# Mutating a nanobody against a Chryseobacterium DUF7683 domain-containing protein

Target sequence: MKNMEHKIRRVIEEYSIIDEFVHKDYTLNITAKEILKVLDDLILYEDDNENEIYDQYDLTKEQIEKLKPFLENTFNEDFDKYIYQLACYGEDE

Starting nanobody, numbered sequentially along its chain: QLQLVESGGGLVQAGGSMRLSCAASRNSGIRQMGWHRQAPGKQRELVAKIGKRRIKLADSVKGRFTISRDNTKNTVYLQMNSLKVEDTAVYYCAAYVVGEPGIYWGQGTQVTVSS

In silico complex, binder last:
């Protein structure tokens, strides 16, 4: 059985409010279990669970602050210009 | 580095249909593709976007436009049905490449809807 956590990269995606397109991604070193522990207010879609979080989730300012310790590189959020989403990329991306 | 080439634009009567295509010069690393449009005197606006699992359509085109992507051909399509004069614009293909900040844009293709 494959361990999907070894083959994925978790990111925060930065979307422009104006063009609604992703402009940048920021790598997180975090697992699904850590996500649920850190973001205790996250409501999962039906196809995700505590071991398999693959969908995209809008992030609040408070949620980003909780995720910052897991970022590989720091960034300064700008909610006046951007929306941020938790997302998951496969290794072949 | 990444080139996007649109095709399929032109003149169409209101109520008609048209299909736009956008071919990307490479396959790897493209996280999201989509279409924006710009009418004269207006700001460029999102029309539709498609990632790996999800699509989004602008409210103004829901029910009339469909977006699809063929990853084996590095191509995104915009099917436009029930066209209105207000859909007249230059339509631009867009792509985001993982790890490469910013958006790649195509050259644009004119869509003109006549009454």
């Amino acid at each position: 059985m494959k361990n999907m956590e070894h083959k994925i990269r978790r990111v925060i995606e930065e979307y422009s409010i104006i063009d609604e397109f992703v402009h940048k991604d920021y790598t997180l070193n975090i697992t699904a279990k850590e996500i649920l522990k850190v973001l205790d207010d996250l409501i999962l879609y039906e196809d995700d669970n505590e071991n398999e979080i693959y969908d995209q989730y809008d992030l609040t300012k408070e949620q980003i602050e909780k995720l910052k310790p897991f970022l590989e590189n720091t960034f300064n959020e700008d909610f006046d210009k951007y929306i941020y989403q938790l997302a998951c990329y496969g290794e072949d991306e | 580095q990444l080139q996007l080439v649109e095709s399929g634009g032109g003149l169409v009567q209101a109520g008609g249909s048209m299909r736009l295509s956008c071919a990307a010069s490479r396959n790897s690393g493209i996280r999201q593709m989509g279409w924006h449009r710009q009418a004269p005197g207006k700001q460029r606006e999102l029309v539709a976007k498609i990632g790996k699992r999800r699509i989004k359509l602008a409210d103004s085109v829901k029910g009339r436009f469909t977006i699809s992507r063929d990853n084996t051909k590095n191509t995104v399509y915009l099917q436009m049905n029930s066209l209105k004069v207000e859909d007249t614009a230059v339509y631009y293909c867009a792509a985001y490449v993982v790890g490469e900040p910013g958006i790649y844009w195509g050259q644009g293709t004119q869509v003109t809807v006549s009454s």

All structures and binding outcomes here are computer predictions, not measurements.

## Candidate 1

The binder takes two mutations, Arg31 to Ile in CDR1 and Ile103 to Val in CDR3. Arg31 forms salt bridges with target Glu13 and Glu93 and rests against Tyr89, while Ile103 lies against target Phe21 and His23.

In this variant, the binder's predicted hold on the target is far weaker, so the starting sequence remains the working design. No reliable bound structure emerges. Leaving target Glu13 without a polar partner may be costly, though neither mutation is tested alone.

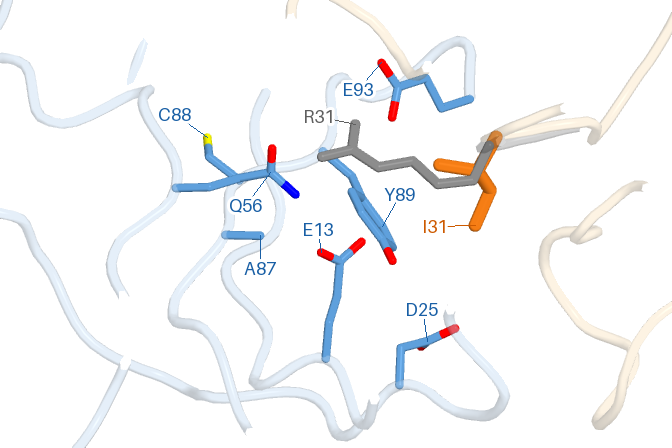
Arg31 (gray) to Ile (orange), overlaid on the earlier pose, with target residues including Glu13, Tyr89 and Glu93 in blue. In every panel, a dashed line is a polar contact in that particular model; the description keeps to bonds found in a majority of the models.

## Candidate 2

Arg31 to Ile now comes with Arg53 to His in CDR2, where Arg53 makes a salt bridge with target Asp47.

The modelled bond with the target is much weaker than in the working design, and the binder's placement is uncertain. Removing two positive charges plausibly reduces its attraction to this acidic surface.

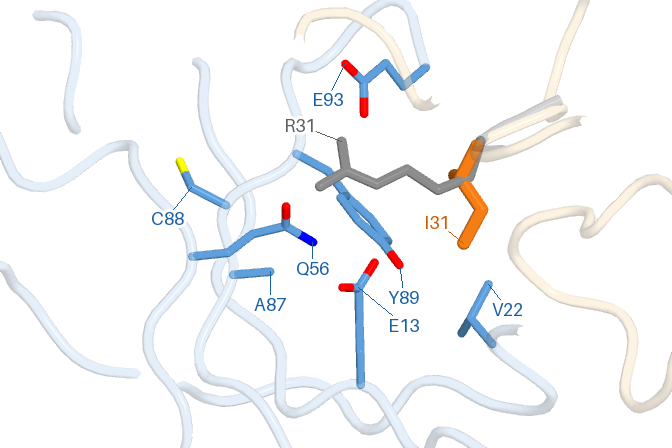
Arg31 to Ile, overlaid on the earlier pose near target Glu13, Tyr89 and Glu93.

## Candidate 3

The binder is altered by Gln32 to Glu in CDR1, plus Tyr96 to Arg and Pro101 to Glu in CDR3. Gln32 touches target Phe21 and Val22, hydrogen-bonding to the latter's backbone. Tyr96 lies along target Phe21 through Lys24 and hydrogen-bonds to Asp25, and Pro101 meets target Lys24.

Its predicted grip is thereby greatly loosened. The new contacts cannot be trusted, but disturbing two residues that line the same stretch of target is a likely cause.

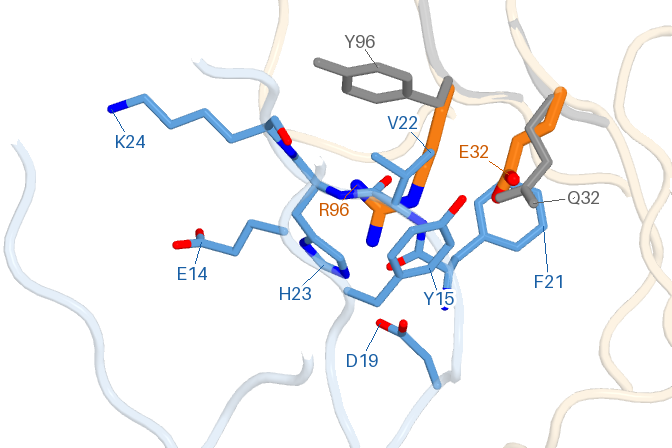
Tyr96 to Arg and Gln32 to Glu, overlaid on the earlier pose along target Phe21 through Lys24.

## Candidate 4

Pro101 to Glu is paired with Ile103 to Val, changing the CDR3 residues that touch target Lys24, Phe21 and His23.

The binder's computed hold is stronger, and this becomes the working design. Glu101 stays against target Lys24 and adds a salt bridge to it, Val103 keeps the isoleucine's partners, and binder His36 settles against target Asp19. The new charge pair is an appealing explanation, although the two mutations cannot be credited separately.

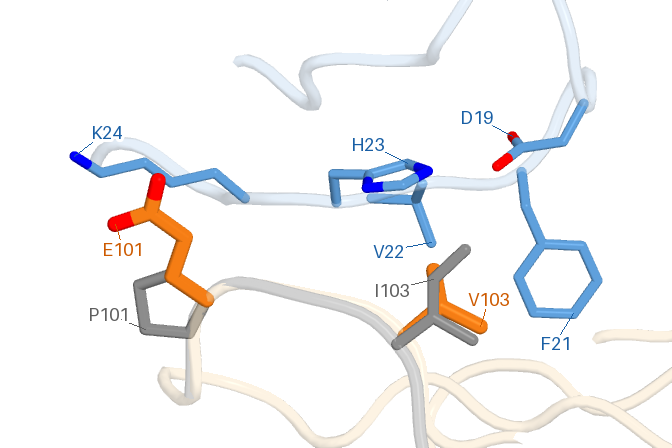
Ile103 to Val and Pro101 to Glu, with target Phe21, His23 and Lys24.

## Candidate 5

Gln32 to Val replaces the binder's link to the backbone of target Val22. Gly51 to His puts a ring at a CDR2 position with no lasting target contact.

The bond is predicted to be far weaker than in the working design, with no dependable arrangement of the pair. Valine's side chain cannot hydrogen-bond, and histidine needs more room than glycine, so either could be responsible.

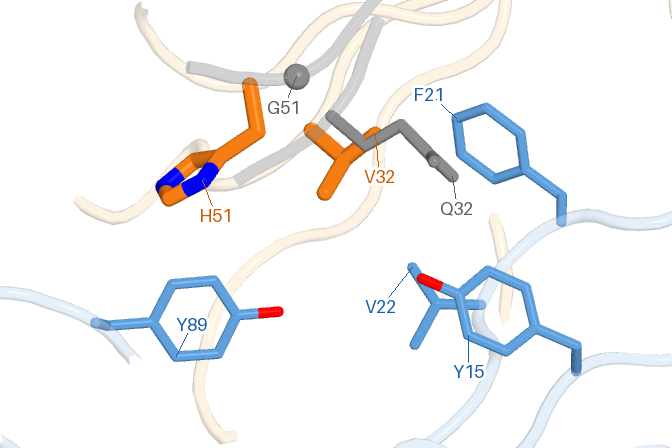
Gln32 to Val and Gly51 to His, with target Tyr15, Phe21, Val22 and Tyr89.

## Candidate 6

The binder is altered by Gly51 to His alone, so no steady contact is directly removed.

Its modelled grip is sharply loosened, and its position becomes unclear. The added ring may crowd its present neighbours, perhaps including binder Arg31 near target Glu13.

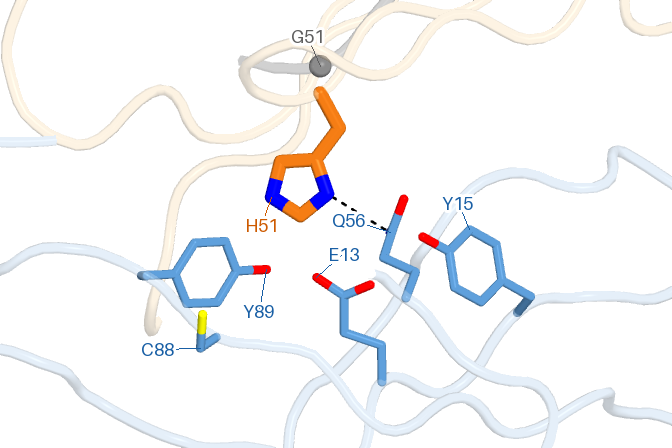
Gly51 to His, with target Glu13, Tyr15 and Gln56.

## Candidate 7

In CDR3, Glu101 to Asp shortens the side chain paired with target Lys24. Gly102 to Thr changes a residue that hydrogen-bonds to target His23, backbone to backbone.

In this variant, the expected hold is much weaker, and no clear binding mode appears. Aspartate may reach the lysine less easily, or threonine may hinder the close approach of the two backbones.

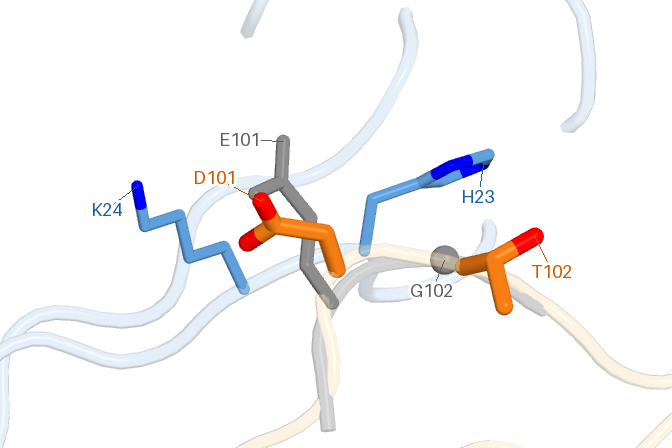
Glu101 to Asp and Gly102 to Thr, overlaid on the earlier pose beside target His23 and Lys24.

## Candidate 8

CDR2 receives Lys49 to Phe and Arg54 to Tyr. Lys49 hydrogen-bonds to the backbone of target Glu20 and touches Phe21. Arg54 leans on target Tyr45 and forms a salt bridge with Asp55.

The computed bond is far weaker than in the working design. The structure is too uncertain to interpret, but phenylalanine cannot supply the hydrogen bond, nor tyrosine the charge, and either loss may matter.

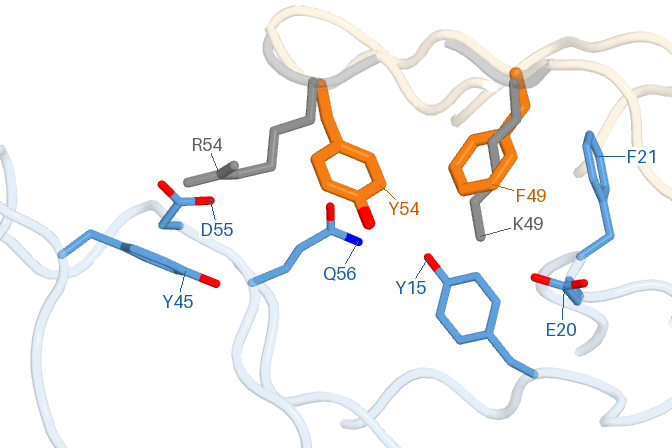
Arg54 to Tyr and Lys49 to Phe, overlaid on the earlier pose near target Glu20, Phe21, Tyr45 and Asp55.

## Candidate 9

The binder is altered by Gly51 to His together with Val98 to Ser in CDR3. Gly51 has no steady partner, while Val98 touches target Tyr89 and Glu93.

Its predicted grip stays about as it was, and the working design is kept. His51 hydrogen-bonds to target Gln56, Ser98 hydrogen-bonds to target Arg9 and Asp25, and both touch target Tyr89. Binder Arg31 loses its salt bridge to target Glu13 and trades a backbone hydrogen bond at Cys88 for one at Gly90. Serine thus seems to make His51 tolerable, with gains and losses roughly cancelling.

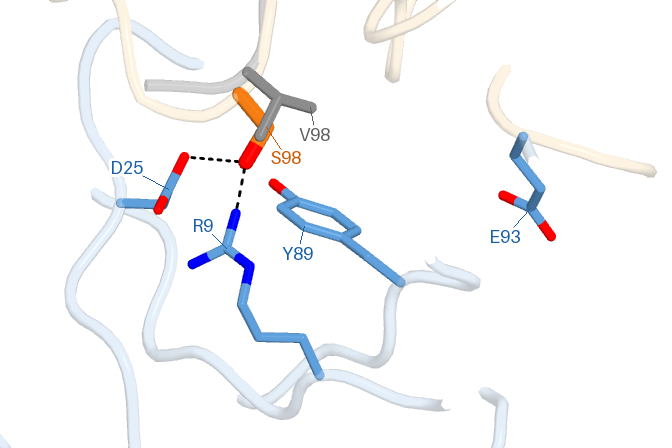
Val98 to Ser, with target Arg9, Asp25, Tyr89 and Glu93.

## Candidate 10

Gln32 to Val is combined with Arg53 to His. Gln32 contacts target Phe21 and Val22, whereas Arg53 only grazes target Asp47 and Tyr54 in the working design.

The binder's modelled hold is far weaker, and it finds no convincing placement. The glutamine's lost hydrogen bond is a suspect, as is the arginine's lost charge.

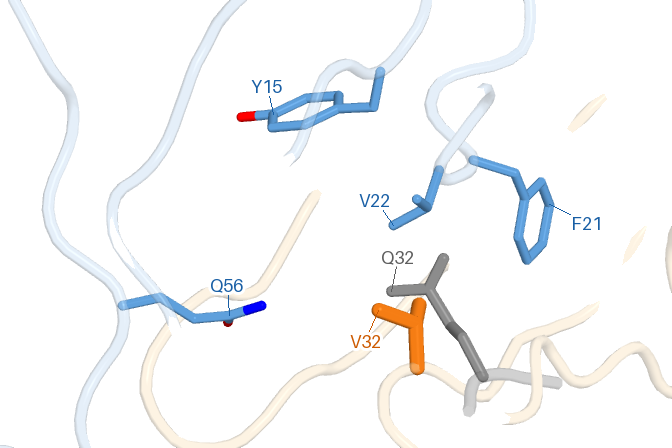
Gln32 to Val, with target Tyr15, Phe21, Val22 and Gln56.

## Candidate 11

Gly102 to Leu adds a bulky side chain where CDR3 pairs with the backbone of target His23.

The predicted bond is much weaker than in the working design, and the complex is poorly defined. Together with the threonine variant, this suggests that the backbone pairing needs glycine's small size or flexibility.

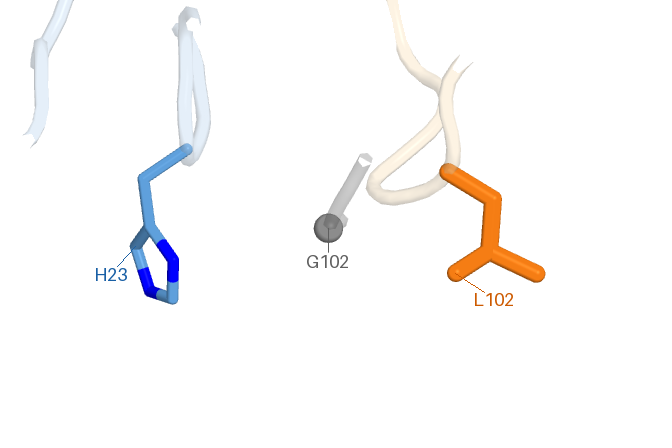
Gly102 to Leu, beside target His23.

## Candidate 12

The binder is altered by Gly29 to Asn and Arg31 to Ile in CDR1, plus Gly51 to His. Gly29 brushes target Asp92, Arg31 engages target Glu13, Glu93, Tyr89 and the Cys88 backbone, and Gly51 has no regular contact.

Its computed grip is thereby tightened, and all three mutations enter the working design. Ile31 rests on target Tyr89, while His51 hydrogen-bonds to target Glu13 and Tyr15 and touches Gln56. Asn29 has no stable partner. Binder Lys52 picks up the target's Cys88 backbone, though Gln32 and Tyr96 lose their packing against target Val22 and Phe21, respectively.

Ile31 and His51 probably complement each other: the smaller residue frees space, and the histidine takes over target Glu13. A contribution from Asn29 cannot be excluded.

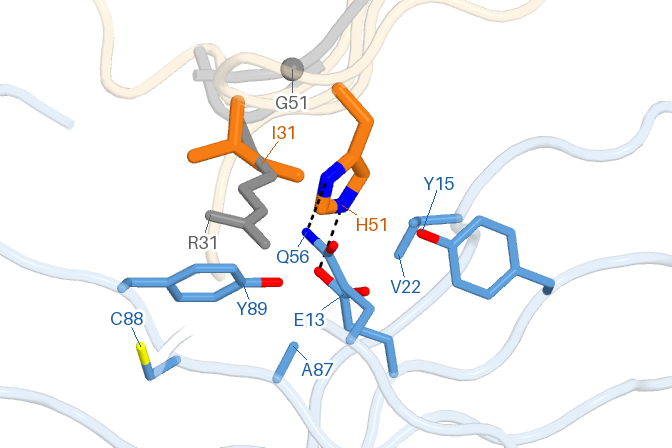
Arg31 to Ile and Gly51 to His, with target Glu13, Tyr15, Gln56 and Tyr89.

## Candidate 13

Gln32 to Val is now made alone. The binder's glutamine touches target Phe21 and hydrogen-bonds to the Val22 backbone.

In this variant, the predicted hold is far weaker, with no trustworthy bound structure. Here the loss traces to one mutation, which suggests that a hydrophobic side chain cannot stand in for the amide's hydrogen bond.

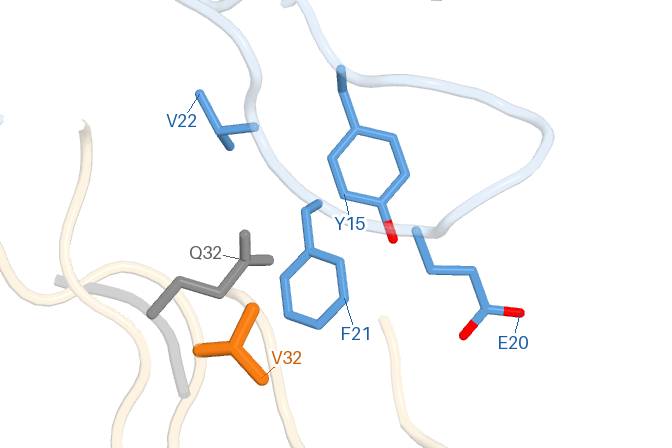
Gln32 to Val, with target Glu20, Phe21 and Val22.

## Candidate 14

CDR2 takes His51 to Leu and Lys52 to Arg. His51 hydrogen-bonds to target Glu13 and Tyr15, and Lys52 engages target Glu93 and the Cys88 backbone.

The modelled bond is much weaker than in the working design. Leu51 only skims the nearby target residues. Arg52 keeps the backbone hydrogen bond but lies against target Tyr89, and the Glu93 salt bridge is gone. These polar losses probably outweigh the added packing.

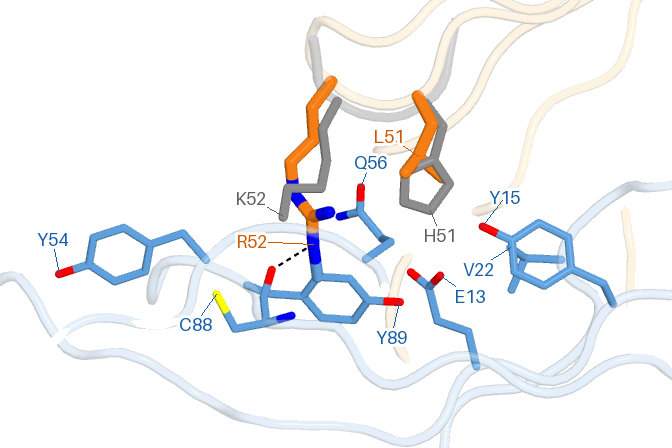
Lys52 to Arg and His51 to Leu, with target Glu13, Tyr15, Cys88 and Tyr89.

## Candidate 15

The binder is altered by Lys49 to His, at the CDR2 position that touches target Phe21 and hydrogen-bonds to the Glu20 backbone.

Its expected grip is thereby tightened, and the mutation joins the working design. His49 stays against target Phe21 and hydrogen-bonds to Tyr15. Binder His51 gives up its own hydrogen bond to that tyrosine and meets target Val22, while binder Gln32 takes over the target's Glu20 backbone. A compact ring that can also hydrogen-bond, as phenylalanine cannot, appears to suit this aromatic patch.

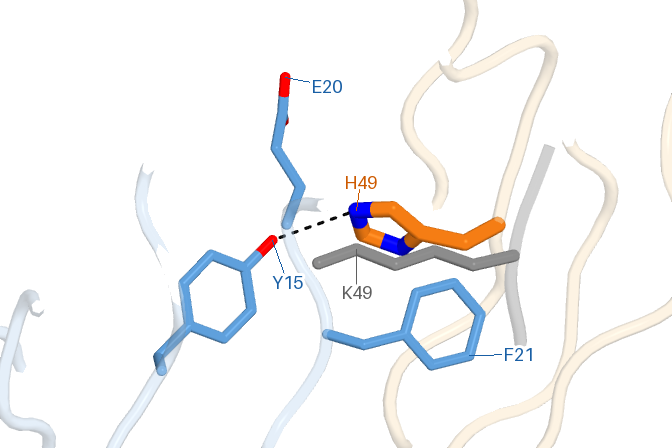
Lys49 to His, with target Tyr15, Glu20 and Phe21.

## Candidate 16

CDR2 receives His49 to Glu and His51 to Tyr. His49 contacts target Tyr15 and Phe21, and His51 contacts target Glu13, Tyr15 and Val22.

The binder's computed hold is far weaker, and its contacts are unresolved. Glutamate may be repelled by target Glu20, and tyrosine may be too large for the histidine's place.

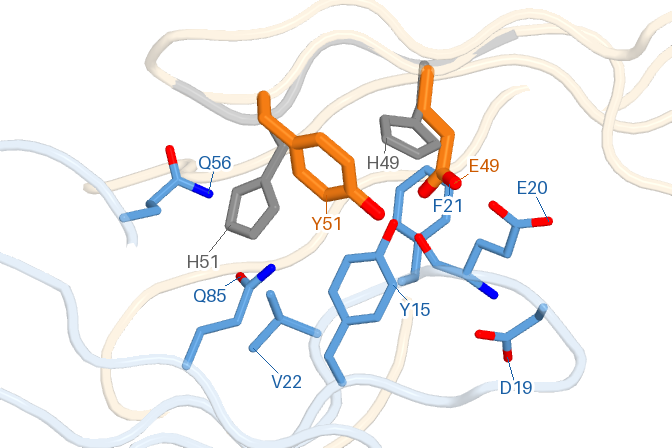
His51 to Tyr and His49 to Glu, overlaid on the earlier pose near target Tyr15, Glu20 and Phe21.

## Candidate 17

This candidate combines Gln32 to Ile, Tyr96 to Asn and Val103 to Phe. Gln32 hydrogen-bonds to the target backbone at Glu20 and Val22, Tyr96 spans target Val22 through Asp25, and Val103 touches target Phe21 and His23.

The predicted bond is much weaker than in the working design, with no settled geometry. A lost amide, a lost aromatic ring and added bulk could each contribute.

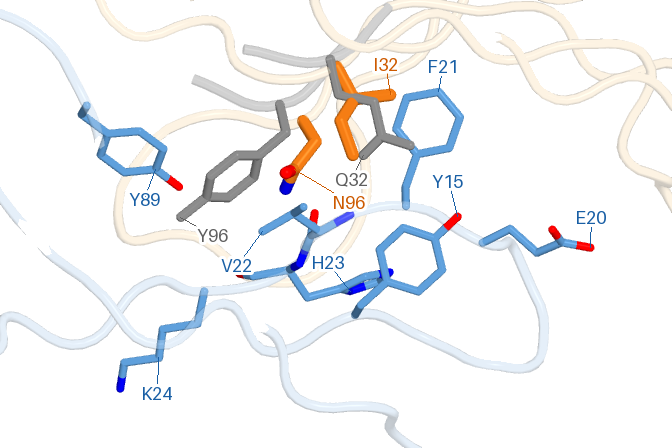
Tyr96 to Asn and Gln32 to Ile, overlaid on the earlier pose along target Glu20 through Lys24.

## Candidate 18

The binder is altered by Val103 to Tyr, enlarging the CDR3 side chain beside target Phe21 and His23.

Its modelled grip is thereby greatly loosened, and no credible complex results. Since valine and isoleucine both fit here, the space is probably too tight for an aromatic ring.

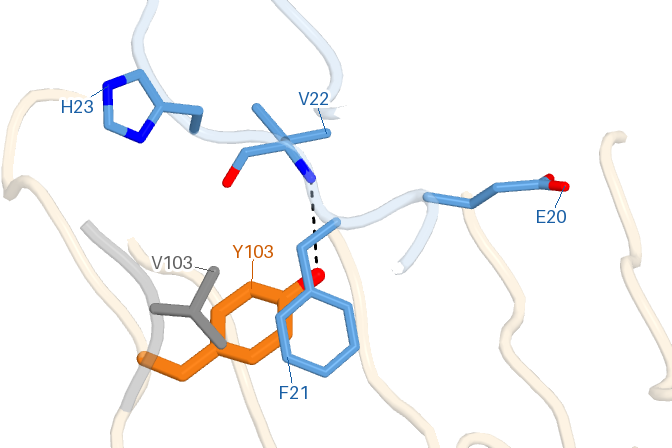
Val103 to Tyr, with target Phe21 and His23.

## The resulting design

Candidate 15 is the best overall, carrying Gly29 to Asn, Arg31 to Ile, Lys49 to His, Gly51 to His, Pro101 to Glu and Ile103 to Val. Its predicted binding is far better than the starting nanobody's, although the interface is modelled with only moderate confidence.

Final sequence: QLQLVESGGGLVQAGGSMRLSCAASRNSNIIQMGWHRQAPGKQRELVAHIHKRRIKLADSVKGRFTISRDNTKNTVYLQMNSLKVEDTAVYYCAAYVVGEEGVYWGQGTQVTVSS

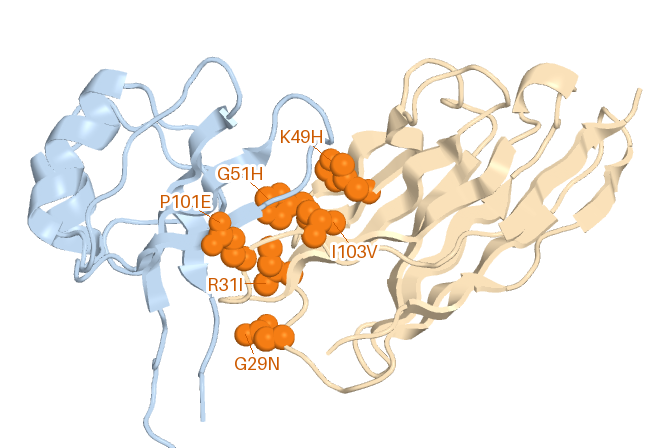
The whole final complex, with the target pale blue, the binder pale orange and the mutated side chains as orange spheres.

## What this target wants

The predictions favor a binder that follows the target from Asp19 to Asp25, hydrogen-bonding to its backbone and surrounding Phe21. On the binder, that means an amide at Gln32, a hydrogen-bonding aromatic at Tyr96, glycine at 102 and a modest aliphatic side chain at 103. Glu101 adds a negative charge opposite target Lys24.

Around target Glu13 and Tyr15, they favor compact polar rings at binder positions 49 and 51, accompanied by Ile31 against target Val22 and Tyr89. The best design also keeps CDR2 basic, with Arg53 facing target Asp47 and Asp55, and Lys56 facing target Glu20.

The predictions most clearly disfavor valine at binder position 32, bulk at 102 and a large ring at 103. Combined mutations also caution against stripping CDR2 of its arginines or leaving target Glu13 without a polar partner. Neighbouring positions are best judged together, since His51 is predicted to be harmful alone yet belongs to the best design.